# Designing a minibinder against a Methanosarcinales lipoate–protein ligase

The target is a lipoate–protein ligase from Methanosarcinales, possibly a single domain of it.

Target sequence: MSRRIGLYKSRGGLIRCEVTLDRDRIRDIILSGDFFLYPEDALIHVTDALYGLSIRSREALVRAIENVYAEYGIISPGCEPADFVSAIRDAIKEENEGVTGEWMSGV

Starting binder: GEKLIEIEEVFKKDELREGLEKMVEKFKEIKKKYKNVYFIGFVAKEFYDPEEGEIYYKFRLILDPNGKDPKISVEEFKERMKDFIEALLKKQ

Predicted complex (target, then binder):
Amino acid sequence: MSRRIGLYKSRGGLIRCEVTLDRDRIRDIILSGDFFLYPEDALIHVTDALYGLSIRSREALVRAIENVYAEYGIISPGCEPADFVSAIRDAIKEENEGVTGEWMSGV
Amino acid sequence: GEKLIEIEEVFKKDELREGLEKMVEKFKEIKKKYKNVYFIGFVAKEFYDPEEGEIYYKFRLILDPNGKDPKISVEEFKERMKDFIEALLKKQ
């Protein structure tokens, strides 16, 4: 399985995503970026919550990160849960552009 | 570029607005020294000192002195620091 890289420029910084998929599910993911972040281990909690989730539903990915933000009191001005999902979707679009559009339209 | 600049400062929670000004001044000093500084990130850790009964924040400002685009201005850094500080104060 190949590692995929995505980028998204949020108002609070550039978000970089490295993701490996097992079919349509996140097998491994690394998030990084040049943003303001509290607590310092917040990204670990975010990536833990994304592990095993399907990439077919943008809404489900956003909700998972929103729940982590609420649980751990994450503060990242200018970077929102949806912005991390945008970086993830950027990582997967190069190989699944047509397929992703077709599958995502059904969700 | 392997030689990042890391600036650490510790402030009491009730001194965070003063901490803002100190961090902005440190960022200004680095921008004077380096023509193209890249903002890598800014992270905070909260800790409690039970003997003093005080909450502290440890801030880490991380910069690359061999910066590339996008660049962050002092004004933008200050604005983002203000938002961050107010959010930290509001959570408690």

Every structure and binding effect described here comes from a model's prediction and its assessment of the interface, not from measurement.

## The loop and helix around target F36

The first design is F39→N + F42→V + V43→Y + F84→V. Binder F39 rests on target D34, F35 and F36, while F42 lies against F36 and makes main-chain hydrogen bonds to F35 and L37. V43 touches target E40, and the helical F84 spans target F36, L37, Y38, I75 and P77. Predicted affinity is far lower, and the starting binder remains the parent sequence. The model cannot place the variant reliably. Removing so much aromatic surface probably strips the hydrophobic patch of its cover, though no single change can be blamed.

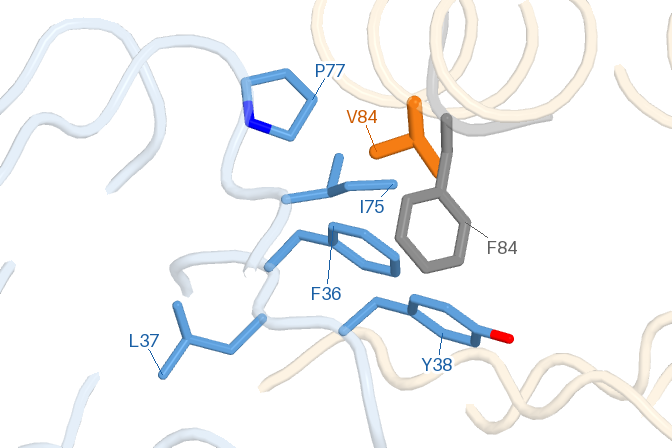
F84→V beside target F36, L37, Y38, I75 and P77, with the old side chain gray, the new one orange and target residues blue. Only one of the repeated predictions is pictured each time, with dashes for its possible hydrogen bonds; the text follows the consensus of the predictions, so the two can differ.

Next is E2→K + F42→I. Binder E2 has no lasting contact, and F42 is the loop residue paired with target F35 and L37. The combination is computed to be favorable and becomes the parent sequence. I42 keeps the pairing and the contact with target F36, and binder I40 gains a main-chain bond to F35, although K45 loosens from target E40. K2 only grazes target S105. A smaller side chain at 42 may let the loop settle closer, but the two changes are not separated.

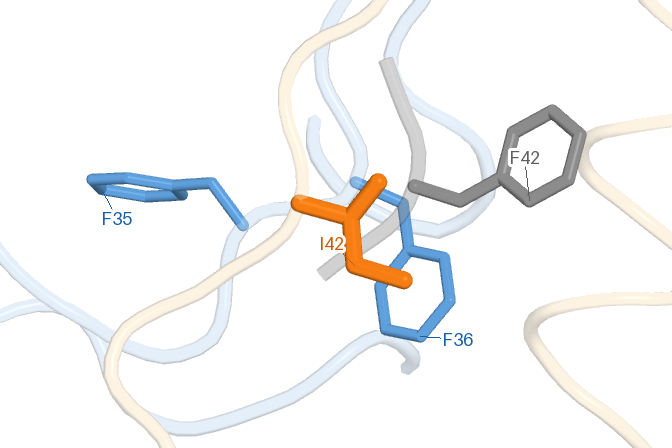
F42→I near target F35 and F36.

F77→S alters a binder helix residue that leans on target F36. On its own, it brings a large predicted loss and is discarded. No dependable complex emerges. A small, polar serine presumably leaves a hole beside the target ring, and may also weaken the binder's own core.

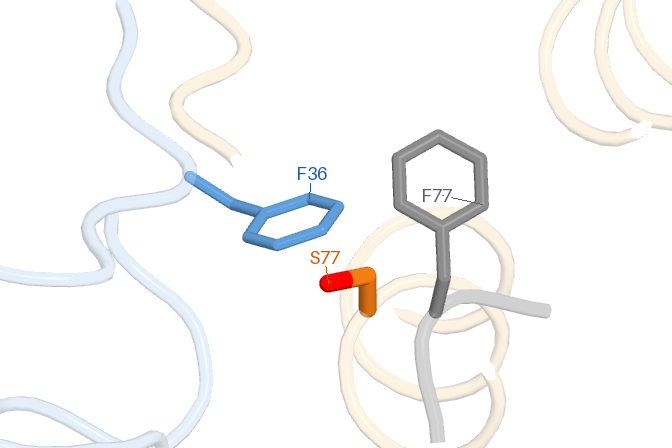
F77→S overlaid on the earlier design's pose, beside target F36.

With I42→W, the change falls on the isoleucine that touches target F36 and pairs with F35 and L37. The design is inferior by the score, so I42 stays. W42 only brushes F35 and L37, and its main-chain bonds are gone. Binder F39 picks up a bond to target D34, but I40 loses its bond to F35 and R60 leaves target E40. The indole seems too bulky to let the backbones meet.

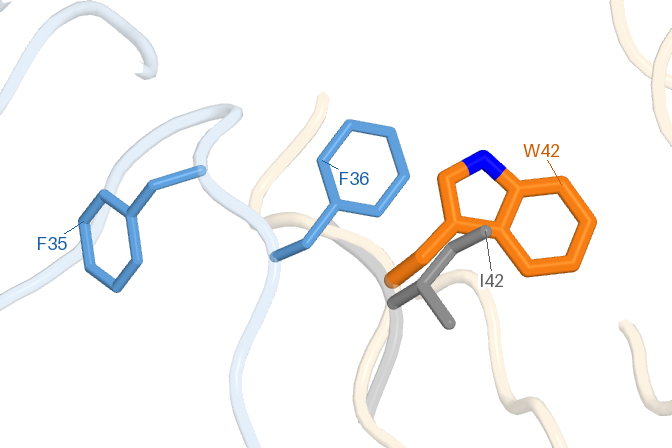
I42→W near target F35 and F36.

In I40→L + K45→F + R80→P, binder I40 is bonded through its main chain to target F35, and K45 just reaches target E40. R80 lies against target G12 and F36 and hydrogen-bonds to the backbone of G12 and D34. The set is computed to be strongly unfavorable and is dropped. The binding mode becomes uncertain. Proline is a natural suspect, since it lacks the amide hydrogen a helix needs, but it is not tested alone.

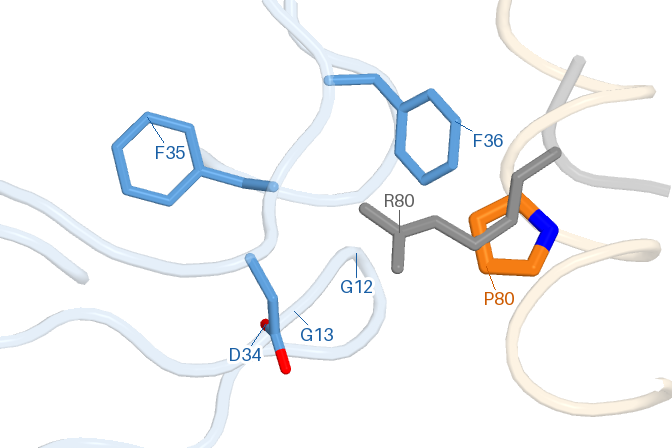
R80→P with target G12, D34, F35 and F36.

L4→F + Y38→A + I42→Y + A87→V combines two binder residues without steady contacts, L4 and Y38, with the paired I42 and with A87, which skims target I75 and P77. Predicted affinity falls steeply, leaving the parent sequence as it was. The model finds no convincing placement. Tyrosine may crowd position 42 as tryptophan appears to, although the starting phenylalanine fits there and the other changes could contribute.

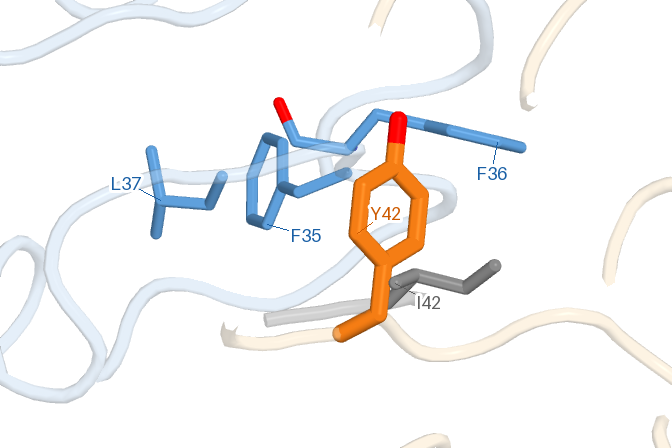
I42→Y overlaid on the earlier design's pose, near target F35, F36 and L37.

## The main-chain pairing along target G33 to E40

G41→P replaces a binder loop glycine that scarcely meets target D34 and F35. The result is a predicted gain, and the proline is carried forward. Its ring sits against target S32, F35 and L43. This comes at the expense of binder I40's bond to target F35, F39's contact with target F36 and A44's with target Y38. Proline probably compensates by adding nonpolar surface and stiffening the loop just before the paired segment.

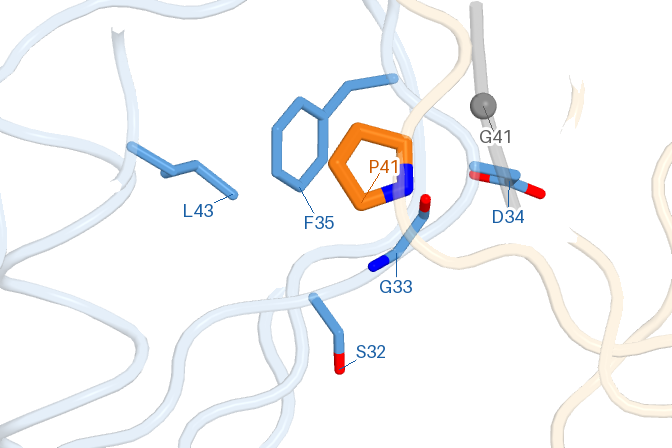
G41→P among target S32, G33, D34, F35 and L43.

The next design is I40→G + I42→M + K45→E + M81→F. Binder I40 now only grazes target S32 and G33, I42 pairs with F35 and L37, I42 and M81 both touch F36, and K45 lies against E40. It is superior by the score and takes over as the parent sequence. M42 preserves the pairing, M42 and F81 both meet target F36, and G40 stays marginal. E45 hydrogen-bonds to the backbone of target E40 despite their like charges, and binder K58 forms a salt bridge with E40. Binder P41 lets go of target S32 and L43. The new polar contacts or a fuller enclosure of F36 could explain the gain, but credit belongs to the set.

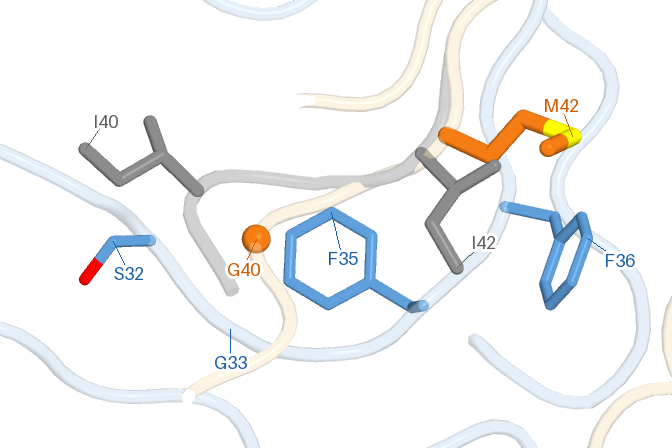
I42→M and I40→G near target S32, G33, F35 and F36.

V43→T puts a hydroxyl on the binder strand residue that touches target E40. Predicted affinity is essentially unchanged, and valine is retained. T43 makes the same contact, while binder Y38 comes to rest on target S32. Both side chains are β-branched and suit a strand, so shape may matter more here than polarity.

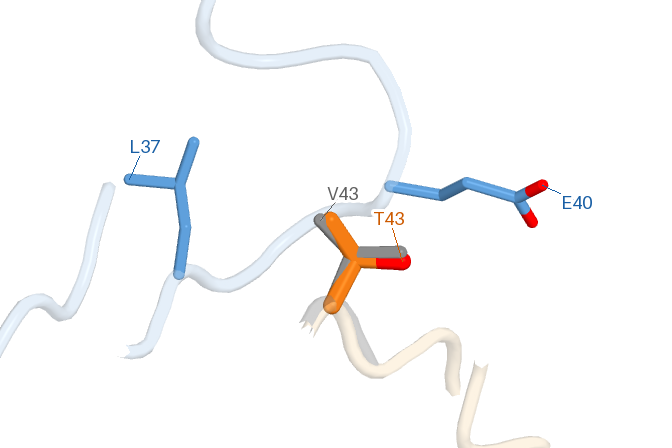
V43→T near target L37 and E40.

P41→G + M42→F + K91→L restores two starting residues and alters the far end of the binder's second helix. Binder P41 contacts target F35, M42 pairs with F35 and L37 beside F36, and K91 lies along target Y38 and I75. The predicted loss is large, and none of the changes is kept. No well-defined complex is obtained. Undoing the proline plausibly contributes, given its earlier benefit, but G41 and F42 coexist in the starting complex, so the loss of K91 or the altered surroundings may matter too.

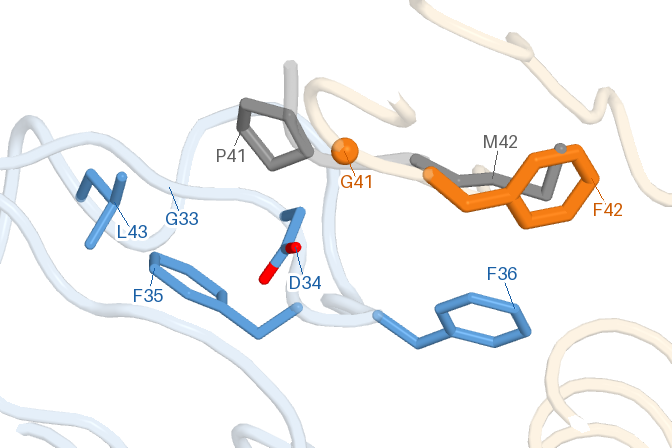
M42→F and P41→G with target G33, D34, F35, F36 and L43.

A44→D + E45→W acts on the binder strand. A44 makes main-chain bonds to target L37 and E40 and touches Y38, and E45 bonds to the backbone of E40. This pair is far inferior by the score and is set aside. The model has no firm position for the binder. Aspartate favors strands poorly and would bring negative charge close to target E40, while tryptophan cannot reproduce the carboxylate's hydrogen bond; either could be responsible.

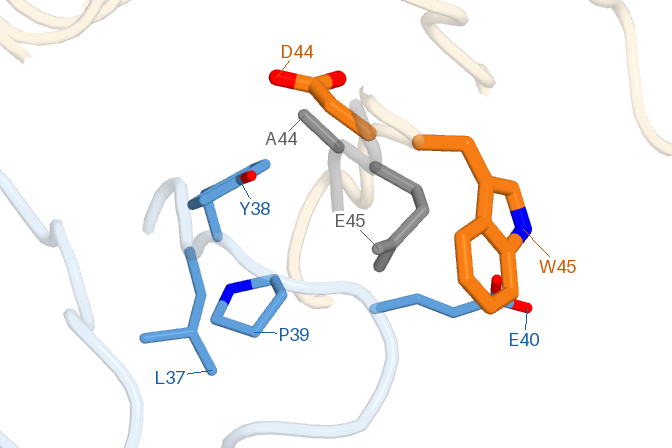
A44→D and E45→W along target L37, Y38, P39 and E40.

## The flanks near target R11, D34 and P77

In D14→G + F39→M + D83→E, binder D14 has no steady partner, F39 covers target D34 and F36, and D83 only just reaches target P77. Predicted affinity is higher, making this the parent sequence. G14 remains uninvolved, M39 keeps the phenylalanine's contacts, and binder P41 adds one with target G33. E83 settles against P77 and forms a salt bridge with target R11. Glutamate's extra methylene offers an attractive explanation, though it is not isolated.

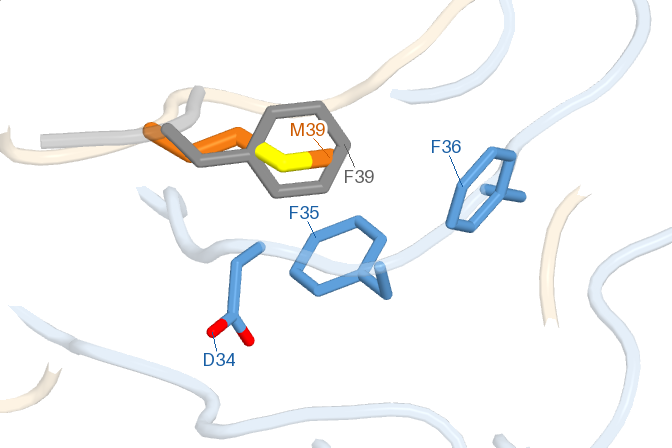
F39→M beside target D34, F35 and F36.

I72→N + R80→D + E83→F involves binder I72, which grazes target D34, R80, which now simply lies against target F36, and E83, the partner of target R11 and P77. The design is computed to be unfavorable and is not adopted. N72 contacts D34 and D80 still touches F36, but F83 cannot make the salt bridge and hardly reaches P77. Losing that charge pair is a likely part of the cost.

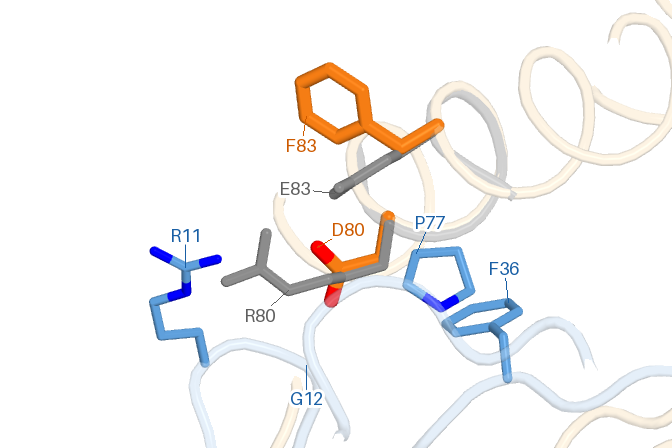
R80→D and E83→F with target R11, G12, F36 and P77.

A44→Y + I72→R + R80→T revisits binder I72 and R80, beside target D34 and F36, along with A44, which pairs with target L37 and E40. Predicted affinity is much lower, and the parent sequence stands. R72 gains both a salt bridge and a backbone hydrogen bond with D34, and T80 stays on F36. However, Y44 lies against target Y38 without the main-chain bonds. Binder E45 loses its bond to target E40, M39 leaves F36 and P41 leaves G33. The large ring probably pushes the strand away, which a new salt bridge does not offset.

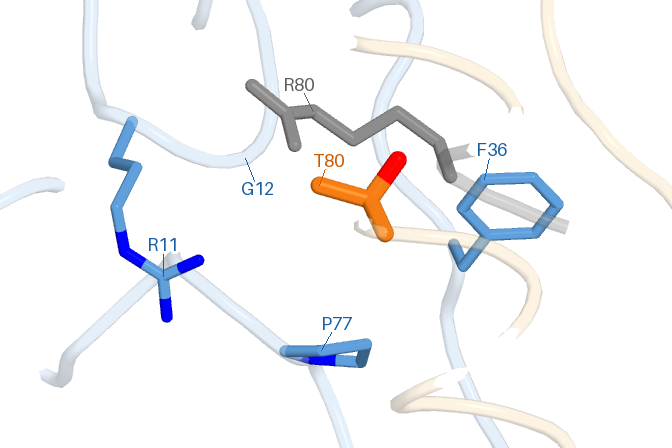
R80→T near target R11, G12, F36 and P77.

F11→K + I30→V changes the binder's first strand and first helix, at residues with no lasting target contact. The score is about level, so the parent sequence is kept. K11 and V30 likewise stay out of the interface, which fits the neutral result.

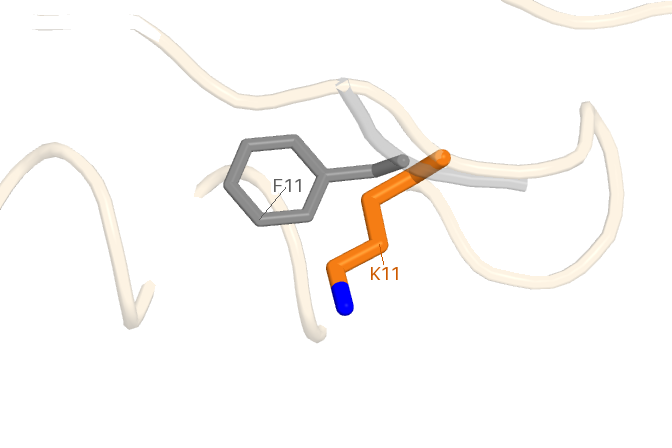
F11→K, with no target residue near enough to be drawn.

E45→M + E83→S + K91→Y replaces three charged binder residues. E45 bonds to the backbone of target E40 while sitting near the acidic E40 and D41, E83 engages target R11 and P77, and K91 lies on target Y38 and I75. The outcome is a predicted loss, and the changes are dropped. M45 only brushes Y38 and E40, S83 barely reaches P77, and Y91 retains just I75, which binder F84 no longer touches. Relief of charge repulsion apparently does not repay the lost hydrogen bond, salt bridge and packing.

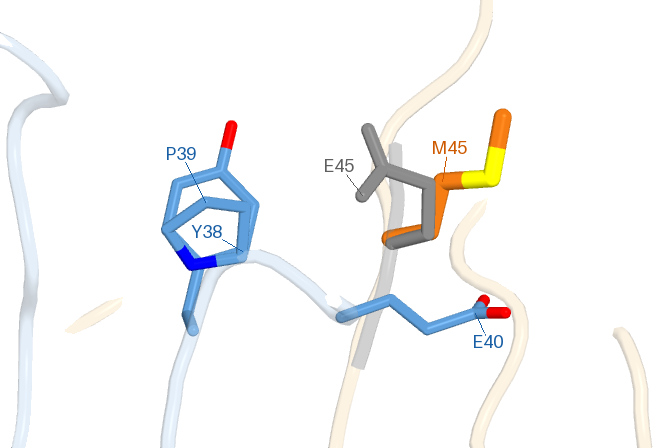
E45→M near target Y38, P39 and E40.

## The final complex

The best design carries E2→K + D14→G + F39→M + I40→G + G41→P + F42→M + K45→E + M81→F + D83→E. It is far superior to the start by the score, and its interface is predicted with confidence.

Final binder: GKKLIEIEEVFKKGELREGLEKMVEKFKEIKKKYKNVYMGPMVAEEFYDPEEGEIYYKFRLILDPNGKDPKISVEEFKERFKEFIEALLKKQ

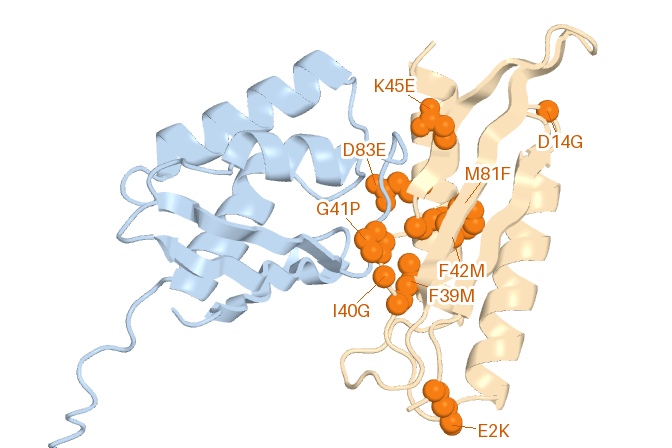
The whole final complex, with the target pale blue, the binder pale orange and side chains that differ from the start as orange spheres.

## What this target wants from a binder

The predictions favor main-chain pairing with the target's F35–E40 loop, carried by binder positions 42 and 44. Position 42 suits isoleucine or methionine, and 44 appears best left as alanine. Proline at 41 is favorable even alone, and 43 accepts valine or threonine.

They also favor a largely hydrophobic enclosure of target F36, supplied by binder M39, M42, F77, R80, F81 and F84, with F77 the clearest individual requirement. Binder F84, L88 and K91 cover target Y38, and F84 and K91 also reach I75.

At the edges, the preferred design sets binder E83 against target R11, and K58 and R60 against target E40, with E45 bonding to that residue's backbone. These preferences are less certain, because they come from combined changes.

The predictions argue against tryptophan at 42 and serine at 77. More tentatively, they disfavor bulk or negative charge at 44, proline at 80, a smaller residue at 84, and trading the main-chain pairing for a peripheral salt bridge.